The target is a DUF35 domain-containing protein.

Target sequence: MVIERGRPWWQGTEAGDLDEYLRAFSHGQVCAAVHARCEGCDGSVFGVSVDADNGYAERRCVRCGATHVMLDSAEAAGDADVGEAACPCGGEEFEVAVGFAERVDGELGWVFVGLRCTADGVLGIYLDWKIDYLPSRQLLELV

Starting minibinder sequence: RHSFSENSPIMPRLKISTVEEFIRWAREYGGEVERYRSKVYTIYAARIRKGGEDYAAFALKKDGRVTAYLTAAAMYDRNLRYFLNQ

Predicted structure:
Amino acid sequence: MVIERGRPWWQGTEAGDLDEYLRAFSHGQVCAAVHARCEGCDGSVFGVSVDADNGYAERRCVRCGATHVMLDSAEAAGDADVGEAACPCGGEEFEVAVGFAERVDGELGWVFVGLRCTADGVLGIYLDWKIDYLPSRQLLELV
Amino acid sequence: RHSFSENSPIMPRLKISTVEEFIRWAREYGGEVERYRSKVYTIYAARIRKGGEDYAAFALKKDGRVTAYLTAAAMYDRNLRYFLNQ
């Protein structure tokens, strides 16, 4: 695990560096991170599109083009003003991990969509949001 | 739902491909565009208000290509500094 913190942005050298970044960004609240894999081709690099106002998030596998609507965001898809995620370097292809924070009752309480740019290693959180419904743990399978 | 994370460098790309288009778009949302130059980019930056929220917007021109971005207003100075250092 190699994260460089003396730069304008945090940078990691591998997808696993997202785990440390997610814990740091959430001030230790993230207890688990789930890394996205393409169900069709097992690829790990994606373009990511979101509508932050509506909570929509979708990943598209760069290898095979398969798309996957992430987490609980499927209901938002119809009217979204979708923005594709981009790194300051201009890169638009990312390794993806979702960090999960738990509530005291063991349900998931918050999700963080973490991205690592494959071009320069910049780490970032594209979206985060509260989960306040029950049951919530099914989200672990919807990354 | 939530806005873009305030301390994250990763930004939504705008579907804007020319400087003129970016200037018109920014003015629609109350923003005046300021121009800066680095070794790599000509940088067009604006602060805008959309849907009751403040944002930072950038268009970067390099080698005849324009790529435009929207991010949280709090990220204006950090992103501008990053682009100027390229």

All structures and outcomes here are model predictions, untested by experiment.

Q: The starting binder is the first reference. Its M11 pairs backbones with target A86, and its F83 rests on target P88. True or false: M11->Q with F83->Y weakens predicted binding.

A: False; predicted binding is roughly equal, so the reference stays. Q11 keeps the backbone bond, which needs no particular side chain. Y83 adds a hydrogen bond to the target's P88 backbone, without net benefit.

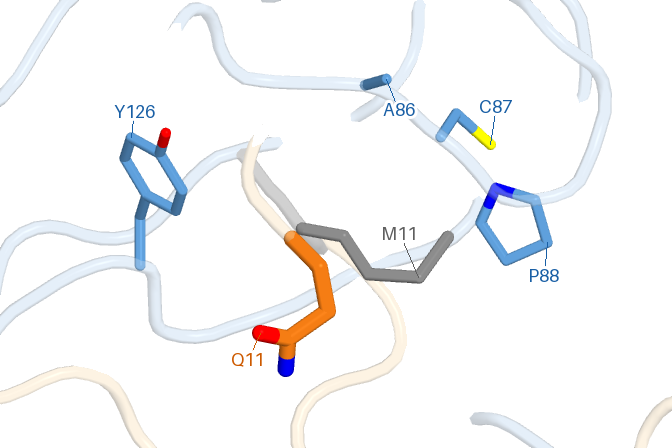
Binder M11->Q near target A86 and P88, with the old side chain gray, the new orange and target residues blue. In every panel, a dashed line is a polar contact in that particular model; a bond that most other predictions lack is treated as absent in the text.

Q: Binder R13 pairs backbones with target E84 and forms a salt bridge with E92, while binder N79 touches target W9. Do R13->F and N79->D improve complementarity?

A: No, predicted binding worsens, and no reliable pose emerges. Phenylalanine cannot keep the salt bridge, and aspartate puts charge against an aromatic ring; either could hurt.

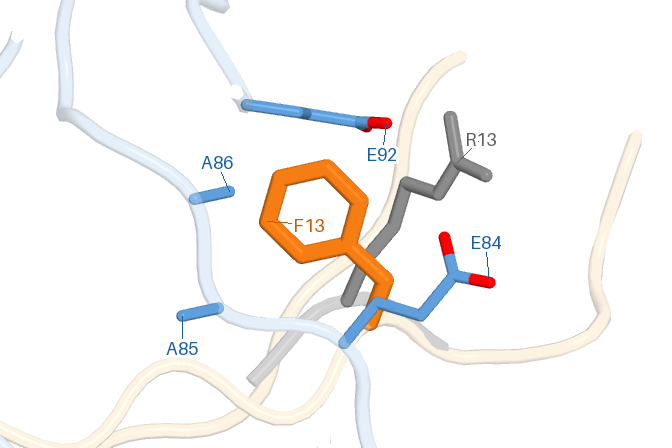
Binder R13->F, overlaid on the reference pose, near target E84 and E92.

Q: Binder I10 nestles against target F94, L115 and G124, and binder Y82 against target W9 and P88. Is it correct that I10->L with Y82->F outperforms the reference?

A: Incorrect; it is predicted to underperform, with an uncertain pose. Both substitutions are conservative, so isoleucine's exact shape or tyrosine's hydroxyl may matter.

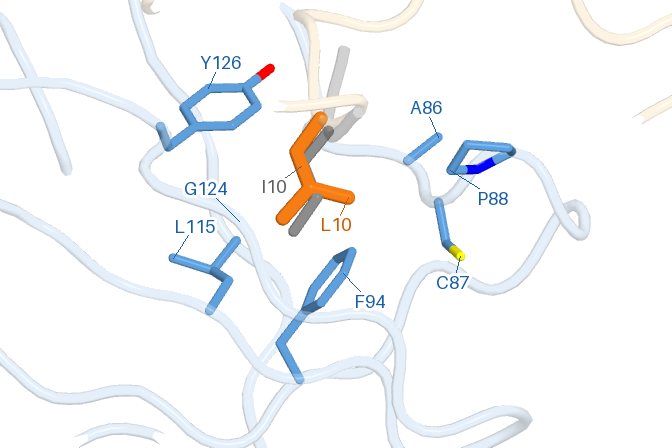
Binder I10->L near target F94, L115 and G124.

Q: Binder F4 contacts target V50, A52, Y126 and L127, while binder N7 has no steady partner. May I ask whether F4->I with N7->I is bad news?

A: Yes, predicted binding weakens, and the binder has no dependable placement. Isoleucine's branching near the backbone may suit this loop poorly at either position.

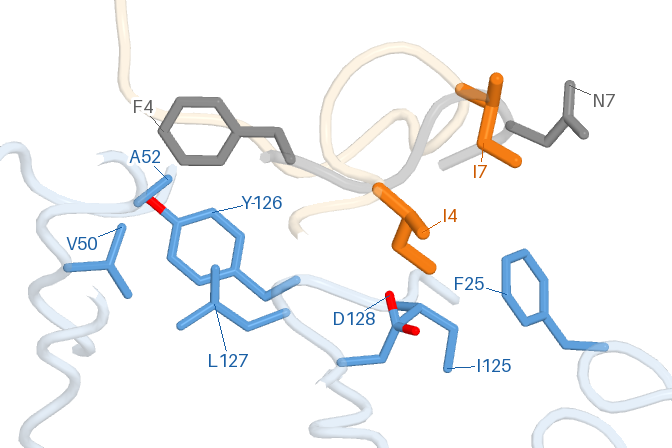
Binder F4->I and N7->I near target F25, V50, A52 and Y126.

Q: Binder N7 lacks a steady contact, and binder M11 bonds to target A86 through its backbone. True or false: N7->Q with M11->L weakens predicted binding.

A: True, this candidate is predicted to bind less tightly. Its pose is unresolved, and the old contacts do not explain the loss.

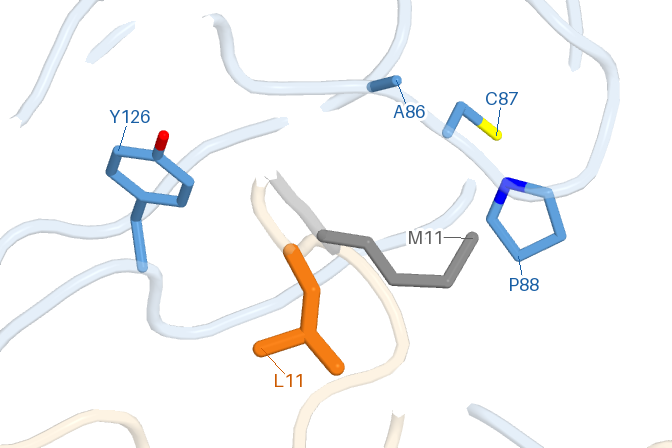
Binder M11->L near target A86, C87 and P88.

Q: Binder F4 lies against target V50, A52, Y126 and L127, and binder F83 against target P88. Do F4->L and F83->Y improve complementarity?

A: Yes, predicted binding improves, and this candidate becomes the reference. L4 keeps target A52 and Y126, while Y83 has no steady contact. Binder H2 and S5 gain hydrogen bonds to target W129 and D128 respectively, and binder K50 forms a salt bridge with target D53. The smaller leucine may let the loop settle, though neither substitution is tested alone.

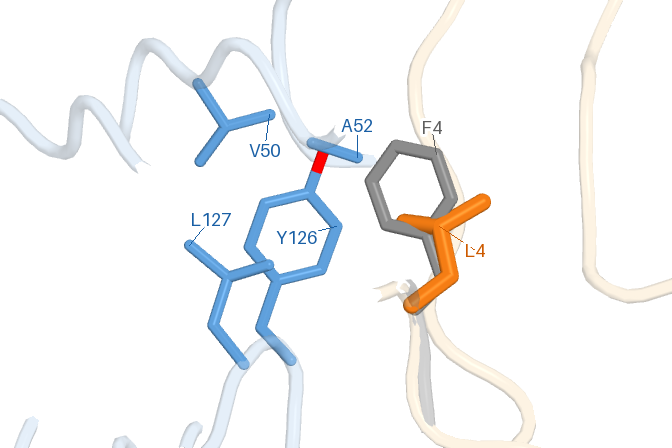
Binder F4->L near target V50, A52, Y126 and L127.

Q: Binder S5 touches target I125 and hydrogen-bonds to D128, while binder N7 grazes target Y21 and F25. Is it correct that S5->N with N7->D outperforms the reference?

A: Incorrect; predicted performance is on par, and neither is kept. N5 retains the bond to target D128 and meets F25, which binder D7 only brushes. Binder H2 loses its bond to target W129, so small changes may cancel.

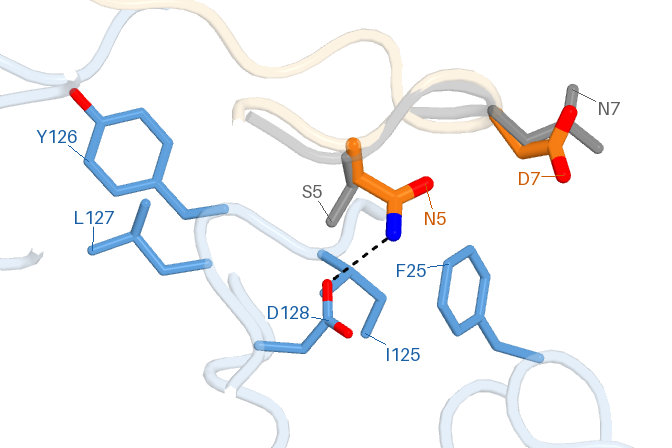
Binder S5->N and N7->D near target F25, I125 and D128.

Q: Binder P9 sits among target W9, P88, V122 and G124, while binder K15 skims target V82. Might P9->K with K15->M be bad news?

A: Yes, predicted binding suffers, with no convincing pose. Replacing a rigid proline with a flexible, charged residue in nonpolar surroundings is a plausible cause.

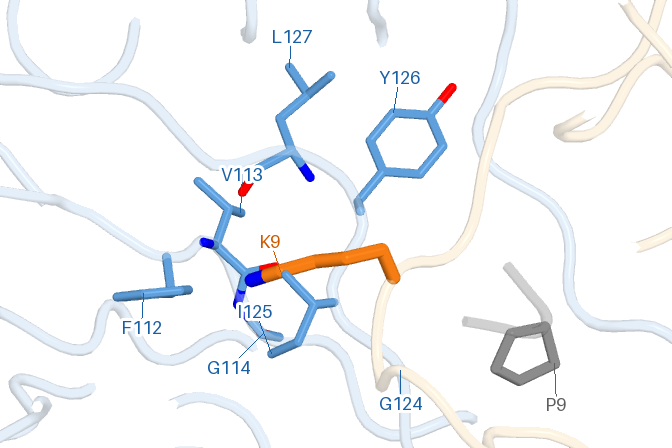
Binder P9->K, overlaid on the reference pose, near target G124, I125 and Y126.

Q: Binder S3 only brushes target A52 and Y126 to D128, and binder N79 now hardly reaches target W9. True or false: S3->W with N79->L weakens predicted binding.

A: False; predicted binding is far tighter, making this the reference. W3 lies on target A52 and L127, and L79 on target W9 and P88. Binder H2 trades its contacts with target G55 and W129 for a backbone bond with D128, and binder Y83 bonds to the target's P88 backbone. Both substitutions probably help by covering underused nonpolar surface, though their shares are unknown.

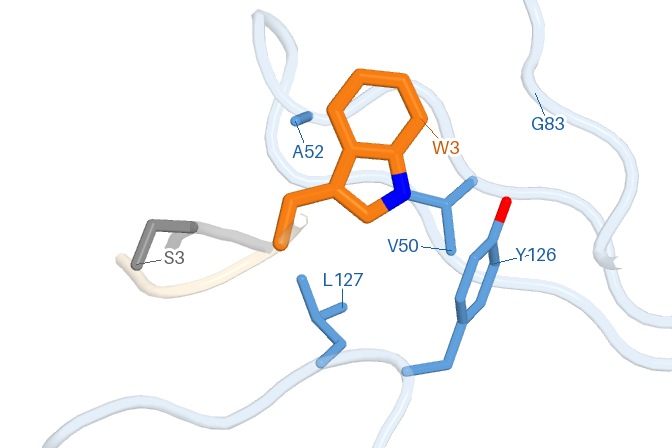
Binder S3->W near target A52, Y126 and L127.

Q: Binder Y69 touches target A86, and binder L79 covers target W9 and P88. Do Y69->F and L79->F improve complementarity?

A: No, predicted binding worsens. F79 keeps both partners, but F69 loses its contact. The missing hydroxyl or the extra bulk at binder position 79 may disturb the fit.

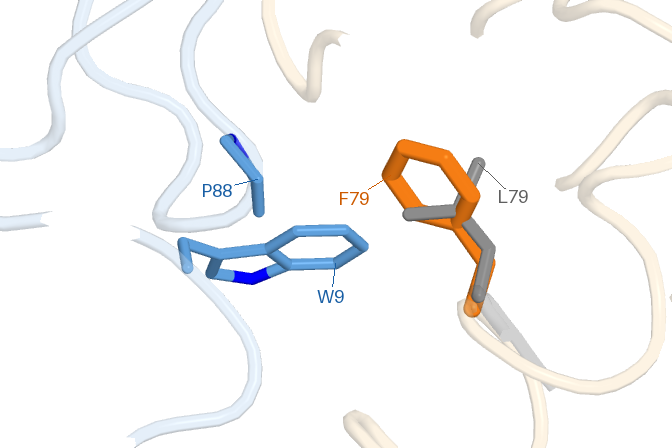
Binder L79->F near target W9 and P88.

Q: Binder H2 hydrogen-bonds with target D128, partly through backbone pairing, while binder K15 has no steady partner. Is it correct that H2->K with K15->V outperforms the reference?

A: Incorrect; it is predicted to do far worse, and its pose is uncertain. Lysine may unsettle the loop beside target D128, although the valine could also contribute.

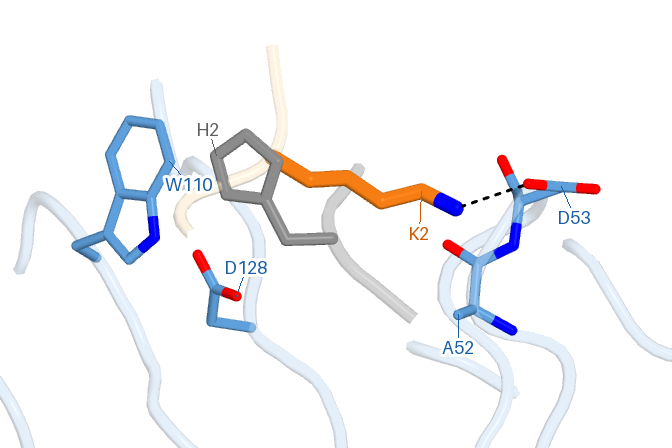
Binder H2->K near target D53, W110 and D128.

Q: Binder I10 fits against target F94, L115, G124 and Y126, and binder M75 against target W9. Could you tell me whether I10->W with M75->L is bad news?

A: Yes, very bad news for predicted binding. W10 reaches more of the target and bonds to its G124 and I125 backbone, but binder S8 and P12 lose packing, and L75 loses hold of target W9. The large ring may displace its neighbours, so extra contacts need not mean a better fit.

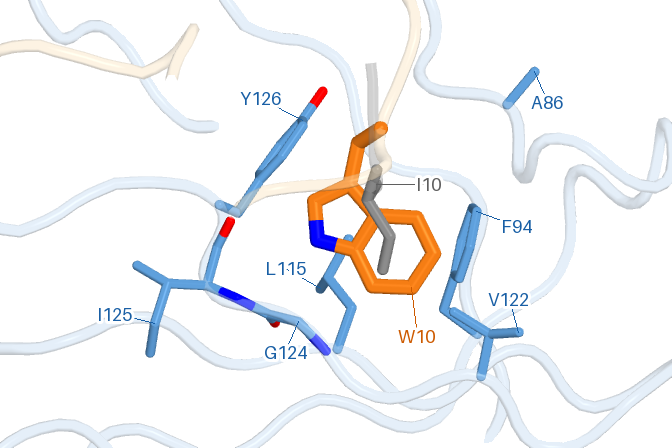
Binder I10->W near target F94, L115, G124 and I125.

Q: Binder Y82 contacts target P8, W9 and P88, while binder Y83 rests on target P88 and bonds to its backbone. True or false: Y82->F with Y83->P weakens predicted binding.

A: True, by a wide margin, and no trustworthy pose remains. Proline removes the ring and hydroxyl and probably distorts the helix, though Y82->F may share the blame.

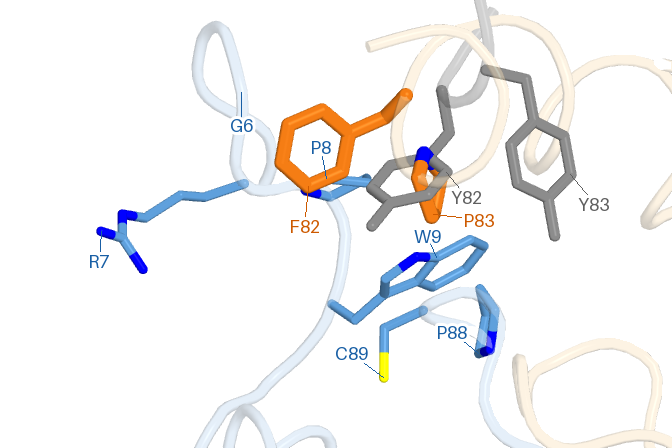
Binder Y82->F and Y83->P near target P8, W9 and P88.

Q: Binder I10 occupies the site around target F94 and L115, and binder Y69 meets target A86. Do I10->F and Y69->W improve complementarity?

A: No, predicted binding worsens greatly. F10 also reaches target C87, V122 and L123, and W69 keeps target A86, but the pose shifts and the loop's backbone pairing changes. As with tryptophan, a ring at binder position 10 may be too bulky.

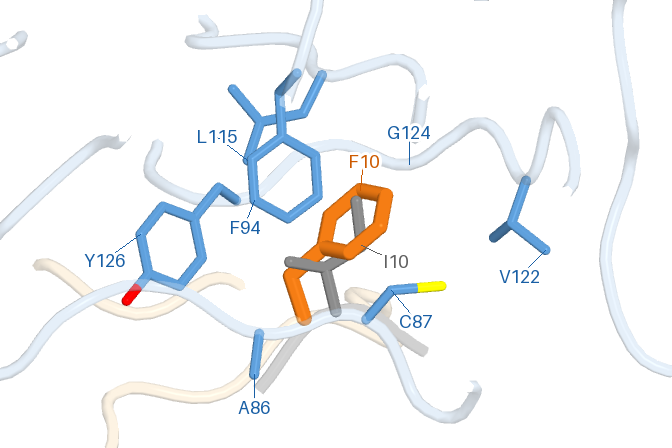
Binder I10->F near target C87, F94, L115 and V122.

Q: Binder Y69 touches target A86, and binder Y83 both contacts and hydrogen-bonds to target P88. Is it correct that Y69->F with Y83->L outperforms the reference?

A: Incorrect; predicted binding falls sharply, with no settled pose. Both hydroxyls disappear, and losing the bond to target P88 may be part of the cost.

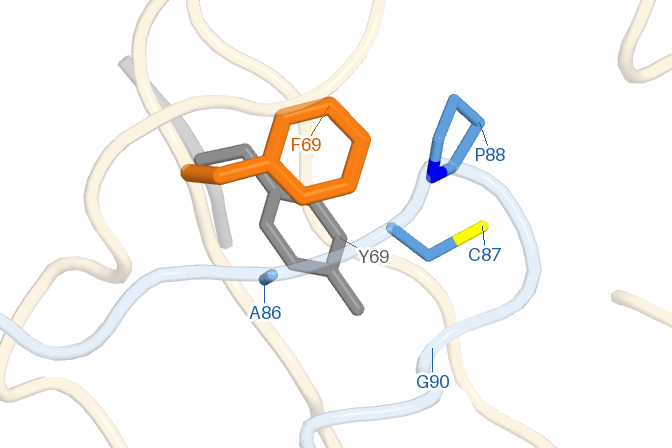
Binder Y69->F near target A86, P88 and G90.

Q: Binder K15 has no steady contact, while binder R78 lies on target W9 and bonds to the P8 backbone. May I ask whether K15->E with R78->S is bad news?

A: No, the prediction is neither good nor bad, and the reference stays. S78 only grazes target W9, while binder S5 regains a bond to target D128. The arginine's contacts seem dispensable, or their loss is offset.

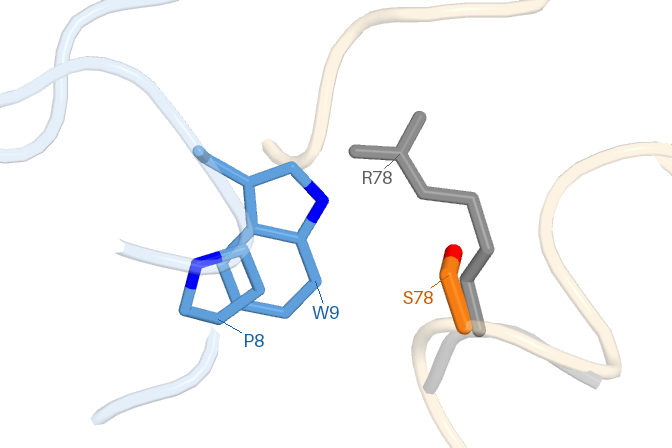
Binder R78->S near target P8 and W9.

Q: Binder I10 contacts target F94, L115, G124 and Y126, and binder Y83 holds target P88. True or false: I10->V with Y83->D weakens predicted binding.

A: True, it is predicted to bind far less tightly and cannot be placed reliably. Valine may underfill the site, and aspartate replaces a ring with charge beside a nonpolar proline.

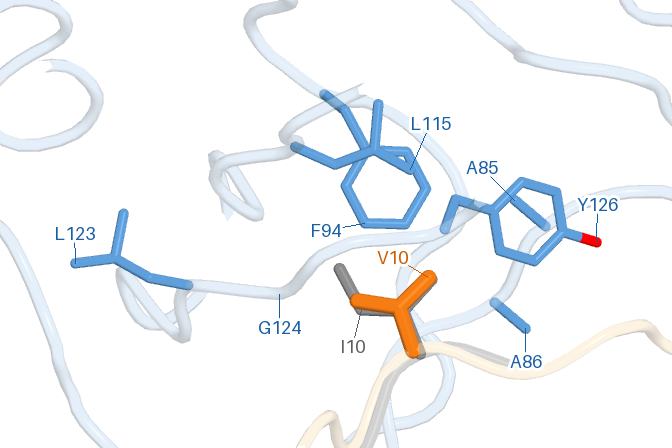
Binder I10->V near target F94, L115 and Y126.

Q: Binder P12 touches target G83 and Y126, while binder Y55 has no steady partner. Do P12->V and Y55->R improve complementarity?

A: Yes, predicted binding improves, and both are kept. V12 contacts target V50 and G83, while binder R55 and K50 form salt bridges with target D53. Valine's suitability for a strand and the added positive charge could each help.

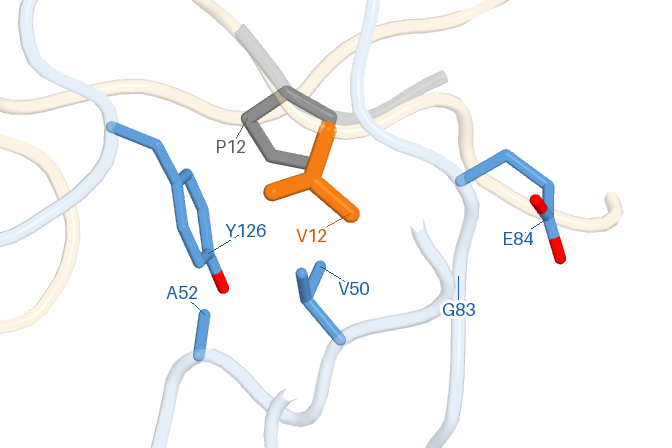
Binder P12->V near target V50, G83 and Y126.

This candidate is the best overall and is predicted to bind far better than the start. It carries S3->W, F4->L, P12->V, Y55->R, N79->L and F83->Y.

Final sequence: RHWLSENSPIMVRLKISTVEEFIRWAREYGGEVERYRSKVYTIYAARIRKGGEDRAAFALKKDGRVTAYLTAAAMYDRLLRYYLNQ

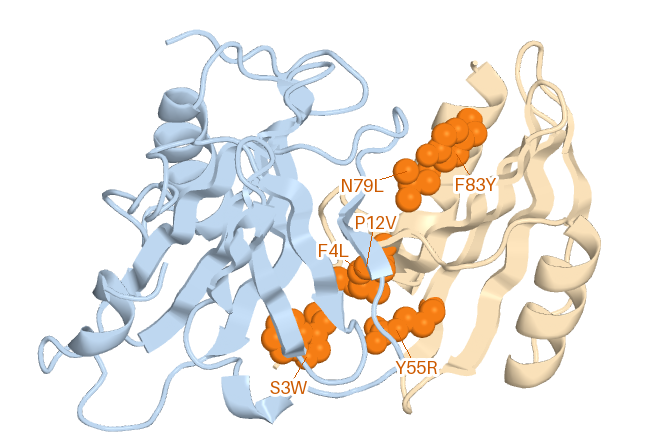
The final complex, with the target pale blue, the binder pale orange and side chains that differ from the start as orange spheres.

The predictions favor a binder whose opening loop and strand pair backbones with the target: H2 with target D128, L4 and S5 with target Y126, M11 with target A86, and R13 with target E84. Along this stretch they favor well-sized nonpolar side chains, namely binder W3 and L4 by target A52, binder P9 by target W9 and P88, binder I10 by target F94 and L115, and binder V12 by target V50.

They also favor a helix that covers target W9 and P88 with binder M75, L79, Y82 and Y83. Positive charges meet the target's acidic residues, with binder R1 at target D72, binder R13 at target E92, and binder K50 and R55 at target D53.

The predictions discourage resizing or reshaping binder I10, replacing H2, P9 or R13, giving up the tyrosines at 69, 82 and 83, putting proline in the helix, and placing aspartate against target W9 or P88. Because the substitutions come in pairs, each single-position preference remains an inference.